A lone phenylalanine sits on a strand of this binding site, which also takes in an acidic loop and a partly hydrophobic helical surface. The target is a PqqD family protein from Deinococcus: MTHPTEQQYTAIPSIVATDLEDELVLLDPATQQIFSLNASGRAVWLALPASETQLSQRLTEAFDVTAEQAREDVSGLLRRLTSAGLVRAG

The binder is a nanobody, numbered sequentially rather than by an antibody scheme, and it starts as: QVQLVETGGGLVQPGGSLKLSCAASGSISSLVAVGWYRQAPGKQRELVATMLRDGSIISEDSVKGRFTISRDNAKNTVYLQMNSLKPEDTAVYYCNAVVSGGDINQYWGQGTQVTVSS

All structures and binding changes here come from computer assessment of predicted interfaces, not from measurement. Each design is compared with the template, the best sequence so far.

## Design 1

Would V98I+S100P+D103T disrupt binding? No, predicted binding looks undisturbed. In CDR3, Ile98 keeps valine's contact with target Ile34. Pro100 loses a hydrogen bond to target Glu23, and Thr103 trades a salt bridge with target Arg80 for backbone pairing with Ser36 and packing against Leu37. Gains and losses may cancel, and the template stays.

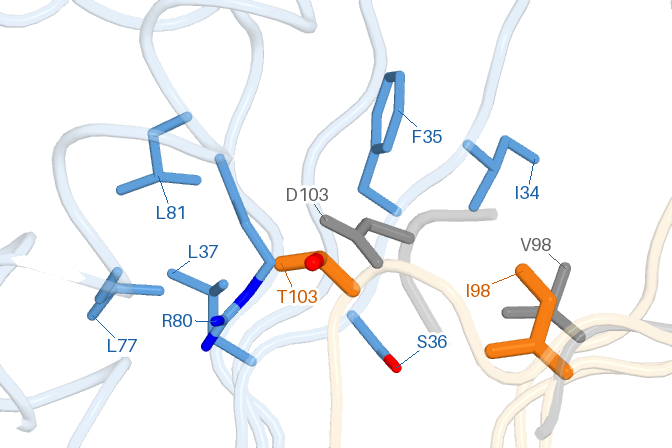
D103T and V98I near target Ile34, Ser36 and Arg80, with old side chains gray, new ones orange and target residues blue. Only one of the repeated predictions is pictured each time, with dashes for its possible hydrogen bonds; the discussion ignores those that don't recur across predictions.

## Design 2

Does R53H impair binding? Yes, in the prediction it does. Arg53 in CDR2 forms a salt bridge with target Asp22. Histidine is shorter and mostly neutral, but it cannot be placed reliably, so the cause is uncertain.

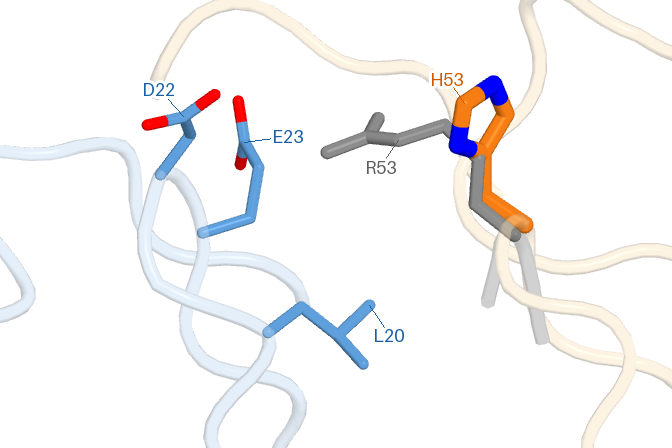
R53H beside target Leu20, Asp22 and Glu23.

## Design 3

With S100Y, would you expect a stronger or weaker binder? Far weaker, as modelled. Ser100 in CDR3 hydrogen-bonds to target Glu23. A bulky ring may crowd this spot, though the new arrangement is too uncertain to tell.

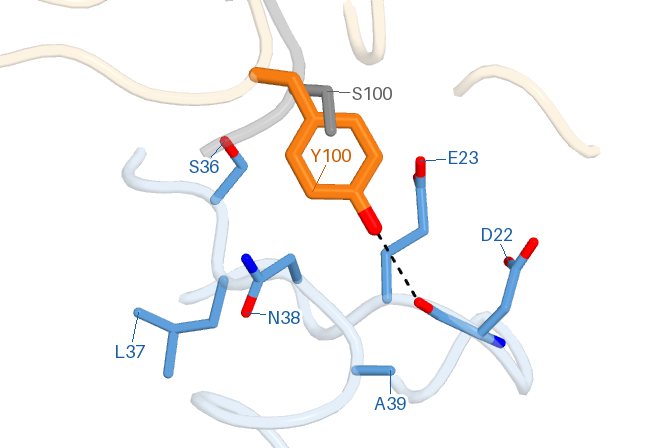
S100Y near target Glu23, Ser36 and Asn38.

## Design 4

Would D54R+V99T+S100H make the binder better? Probably not; it is predicted to be far worse. The mutations reverse the charge of binder Asp54, which rests on target Leu20, and again put a ring at position 100. No dependable structure emerges to separate their effects.

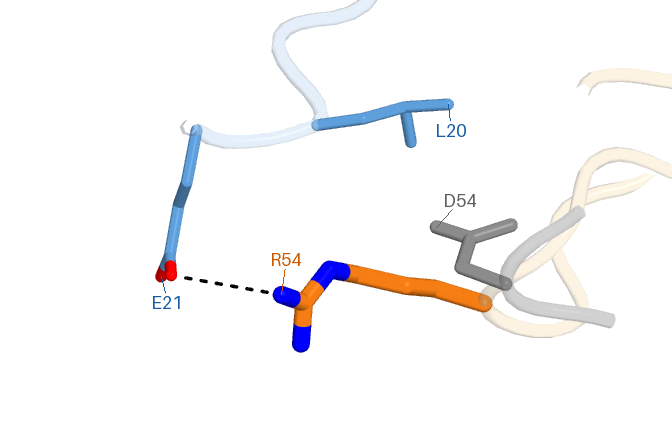
D54R beside target Leu20 and Glu21.

## Design 5

Is binding increased, decreased or unchanged by G102N? Increased, by prediction. Gly102 in CDR3 only grazes target Ser36. Asn102 pairs with that residue's backbone, hydrogen-bonds to target Asn38 and Arg80, and lies against Leu37 and Leu77. A compact amide that both donates and accepts hydrogen bonds seems to suit this partly polar patch, outweighing two lost contacts with target Ile34. This becomes the template.

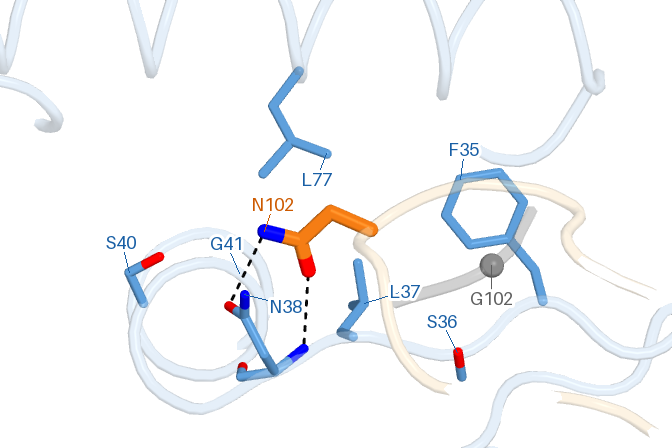
G102N near target Ser36, Asn38 and Leu77, with the old binder laid onto the new pose.

## Design 6

Would R53K+V99E+N102H disrupt binding? Yes, computed binding falls. Lys53 moves its salt bridge from target Asp22 to Glu23, and Glu99 loses a backbone bond to target Ser36. Of the asparagine's network, His102 keeps only a bond to target Asn38, a plausible part of the cost.

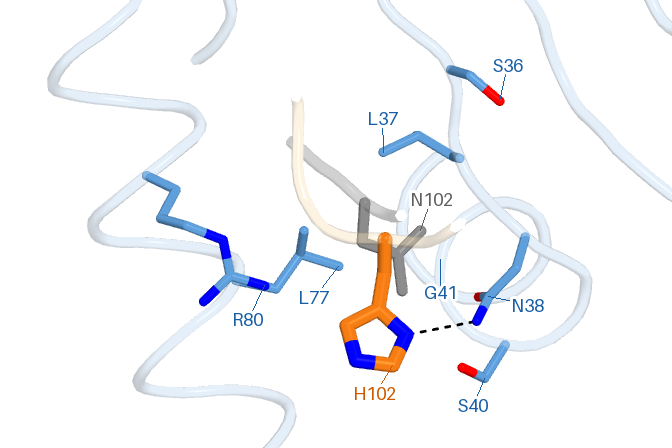
N102H near target Asn38, Leu77 and Arg80.

## Design 7

Does R53L+D54F+N102F impair binding? Yes, predicted binding is badly impaired. Leu53 loses the bridge to target Asp22, while Phe54 stays on target Leu20. Phe102 touches a broad target surface, including Ser40, Gly41 and Leu77, but makes none of the asparagine's hydrogen bonds. Extra packing apparently cannot replace the polar contacts.

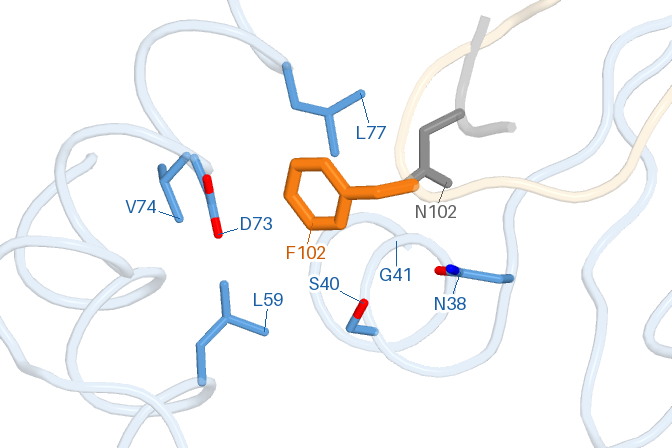
N102F among target Ser40, Gly41, Leu59 and Leu77.

## Design 8

If V99P+D103I+N105E were made, would you call the binder stronger or weaker? Stronger, as modelled. Ile103 gives up the salt bridge to target Arg80, but nestles among Phe35, Leu37, Arg80 and Leu81 and pairs with the Ser36 backbone. Pro99 keeps its backbone bond, and Glu105 makes no lasting contact. Covering the hydrophobic patch is the likeliest benefit, though no mutation is isolated. All three enter the template.

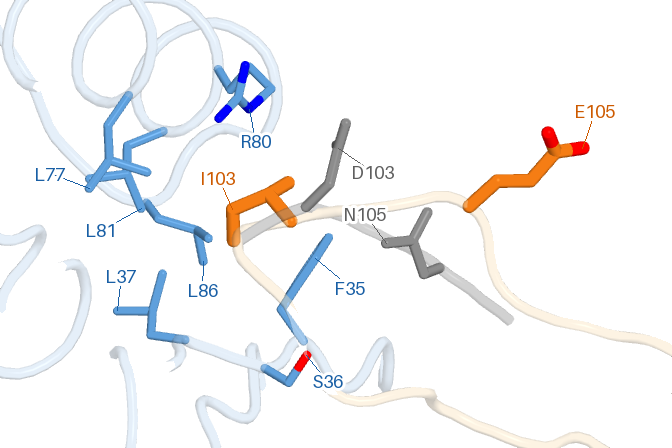
D103I and N105E with target Phe35, Leu37, Arg80 and Leu81.

## Design 9

Would D54N+S100Y+G101S make the binder better? Probably not; the prediction is far worse. Tyr100 finds contacts with target Asp22, Glu23 and Asn38, but Ser101 loses glycine's backbone bonds to target Ser36, Leu37 and Asn38. Asn54 slips away from target Leu20. Larger side chains may keep CDR3 from lying close.

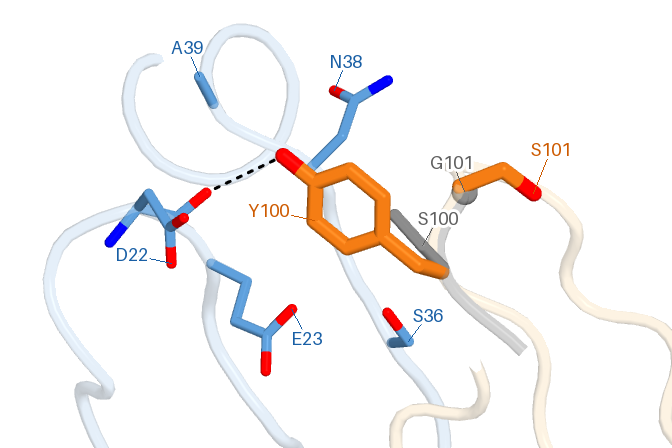
S100Y and G101S near target Glu23, Ser36 and Asn38.

## Design 10

How would you classify binding after P99S+G101H+I103M: increased, decreased or unchanged? Sharply decreased, by prediction. Ser99 keeps its bond to target Ser36, but His101 loses all of glycine's bonds. Met103 reaches the target helix at Leu77, Arg80 and Leu81 while leaving Phe35, Ser36 and Leu37, which suggests a loosened hold on the strand.

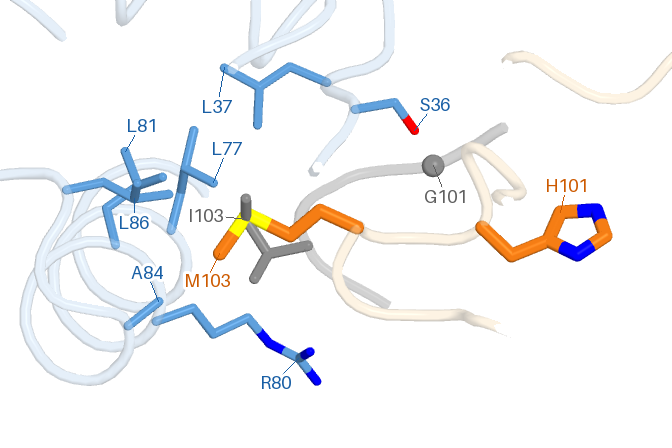
I103M and G101H with target Ser36, Leu77 and Leu81.

## Design 11

Would I28L+A33V+I104L disrupt binding? No, it enhances predicted binding. None of the replaced residues has a stable contact. Now Val33 in CDR1 meets target Val25 and Ile34, and Leu104 in CDR3 covers target Phe35, Arg80 and Leu81 as binder Ile103 withdraws. Leu28 stays off the interface. The hydrophobic packing probably outweighs several lost backbone bonds, and all three mutations are carried forward.

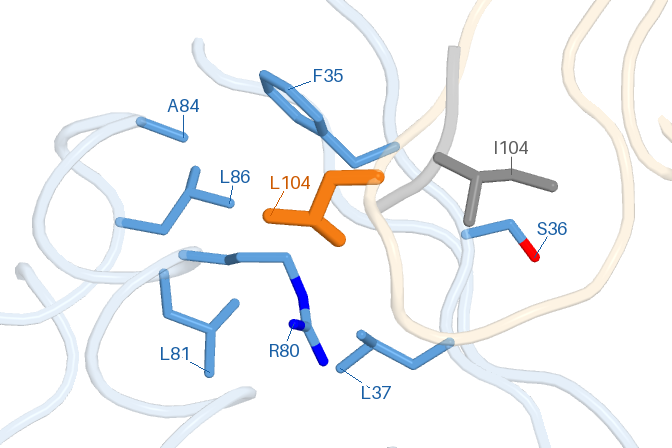
I104L near target Phe35, Arg80 and Leu81.

## Design 12

Does R53K+N102G+I103E impair binding? Yes, severely in the model. Lys53 bridges to target Asp22 and Glu23, and Glu103 to target Arg80, but Gly102 holds just a backbone pairing with target Asn38. Salt bridges compete with water and may not repay the loss of the asparagine.

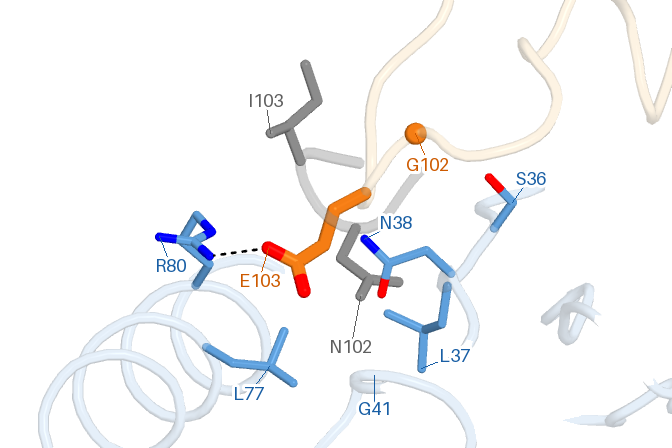
N102G and I103E near target Asn38 and Arg80, with the old binder laid onto the new pose.

## Design 13

Would V33A+G101A+I103L give a stronger or weaker binder? A much weaker one is predicted. Ala33 largely loses hold of target Val25 and Ile34. Ala101 bonds to target Ser36 and Leu103 settles around target Phe35, so the contacts explain the drop only partly.

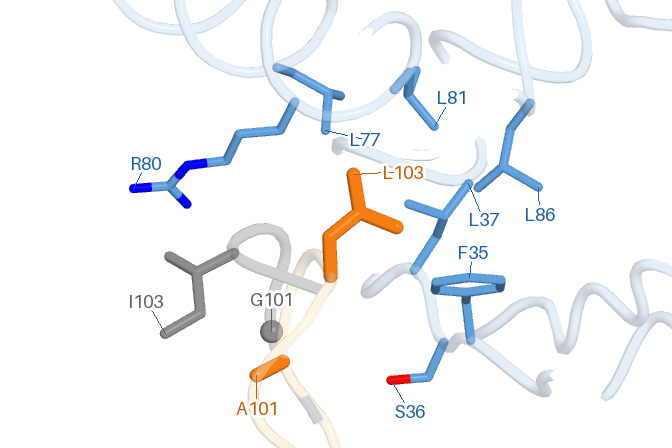
I103L and G101A with target Phe35, Ser36 and Leu37.

## Design 14

Would L52V+P99L+N102L improve the binder? Probably not; it looks far worse in the model. Val52 in CDR2 leaves target Thr18 and Val25 for Leu20, and Leu99 makes little contact. Leu102, about asparagine's size but without its amide, manages only a backbone bond to target Ser36, again suggesting that polarity matters here.

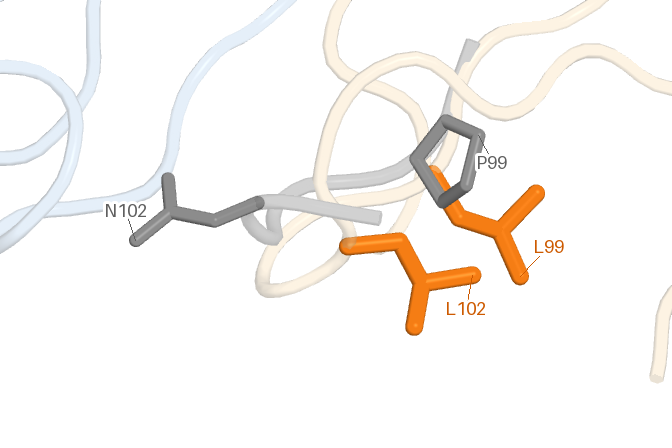
N102L and P99L, with the old binder laid onto the new pose and no target residue close enough to draw.

## Design 15

Does D54N leave binding increased, decreased or unchanged? Essentially unchanged, as computed. Asn54 rests on target Leu20 as aspartate does, so its charge seems dispensable. Binder Arg53 also loses its bridge to target Asp22 at no evident cost, so that bridge alone is unlikely to explain R53H. The template keeps Asp54.

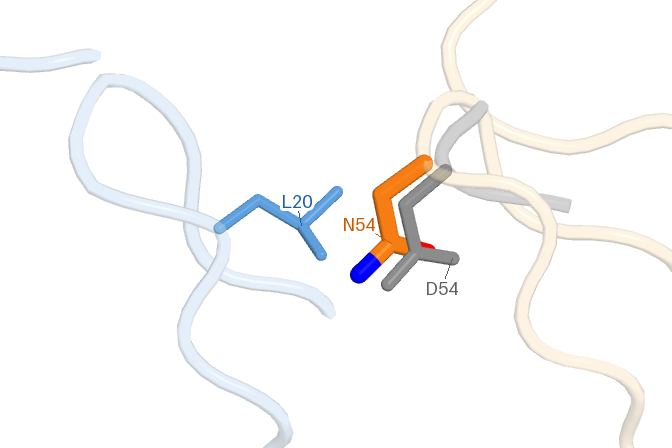
D54N beside target Leu20.

## Design 16

Would S100I+G101D+L104Y disrupt binding? Yes, predicted binding drops steeply. Ile100 lacks the hydroxyl that can bond to target Glu23, and Asp101 finds no stable partner. Tyr104 merely brushes target Ala84, perhaps because it is too large for leucine's place against target Phe35.

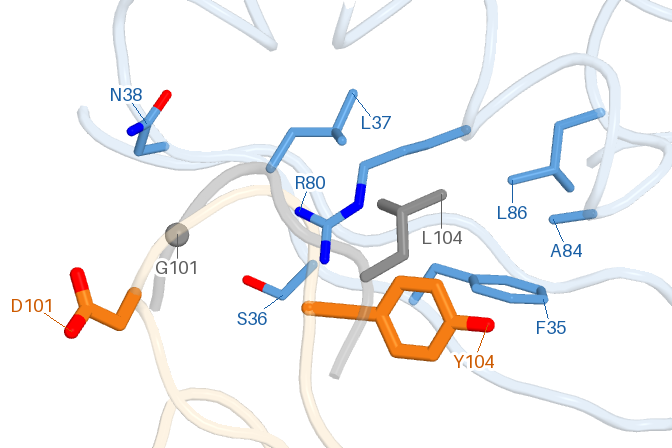
L104Y and G101D with target Phe35, Arg80 and Ala84.

## Design 17

Does V32R+L104S+Q106N impair binding? Yes, greatly, by prediction. Arg32 in CDR1 gains a salt bridge to target Glu23, but binder Ser100 loses its bond there. Small, polar Ser104 leaves the hydrophobic patch, and the shorter Asn106 no longer bonds to the backbone of target Ile34. One new charge pair seems poor compensation.

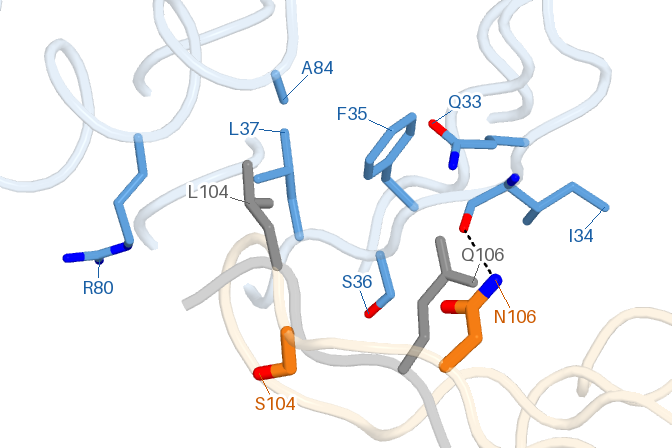
L104S and Q106N near target Ile34, Phe35 and Arg80.

## Design 18

With R53Y+V98A+I103V, would you call the binder stronger or weaker? Far weaker, as modelled. Tyr53 swaps its salt bridge for packing against target Leu20 and Glu23. Ala98 loses contact with target Phe35 and Ser36, possibly leaving a gap, while Val103 remains at the margin.

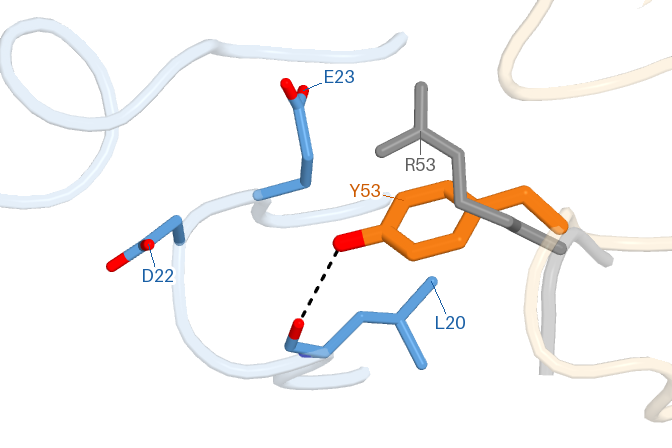
R53Y beside target Leu20, Asp22 and Glu23.

## What the target wants

The best is design 11, which carries I28L+A33V+V99P+G102N+D103I+I104L+N105E. It has a confidently modelled interface and is predicted to bind far better than the start: QVQLVETGGGLVQPGGSLKLSCAASGSLSSLVVVGWYRQAPGKQRELVATMLRDGSIISEDSVKGRFTISRDNAKNTVYLQMNSLKPEDTAVYYCNAVPSGNILEQYWGQGTQVTVSS

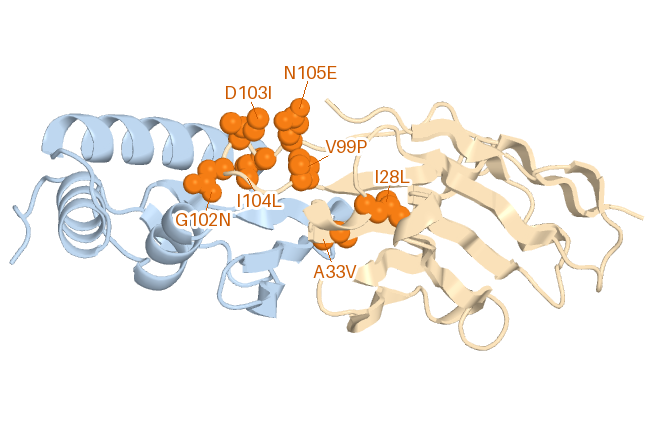
The final complex, with the target pale blue, the binder pale orange and side chains that differ from the start as orange spheres.

The predictions favor a binder that covers the target strand from Gln32 to Leu37 and reaches the surfaces beside it. The clearest preference, and the only gain tested alone, is asparagine at binder position 102, bonding to target Asn38, Ser40 and Arg80. They also favor a branched aliphatic side chain on target Phe35 and Leu81, supplied by binder Leu104 or, earlier, Ile103. Binder Val33, Leu52 and Val98 add similar packing on the strands, though all this evidence comes from combined mutations.

Around that core, binder Tyr37, Leu47 and Glu60 hydrogen-bond to target Gln32, and binder Gln106 to the backbone of target Ile34. Facing the acidic loop, the predictions favor keeping binder Arg53 and Ser100, while position 54 accepts aspartate or asparagine.

They disfavor rings at binder position 100, and designs that enlarge Gly101, replace Asn102 or Leu104, or trim Val33 or Val98 to alanine. Where new salt bridges or wider packing accompany such changes, they do not restore predicted binding.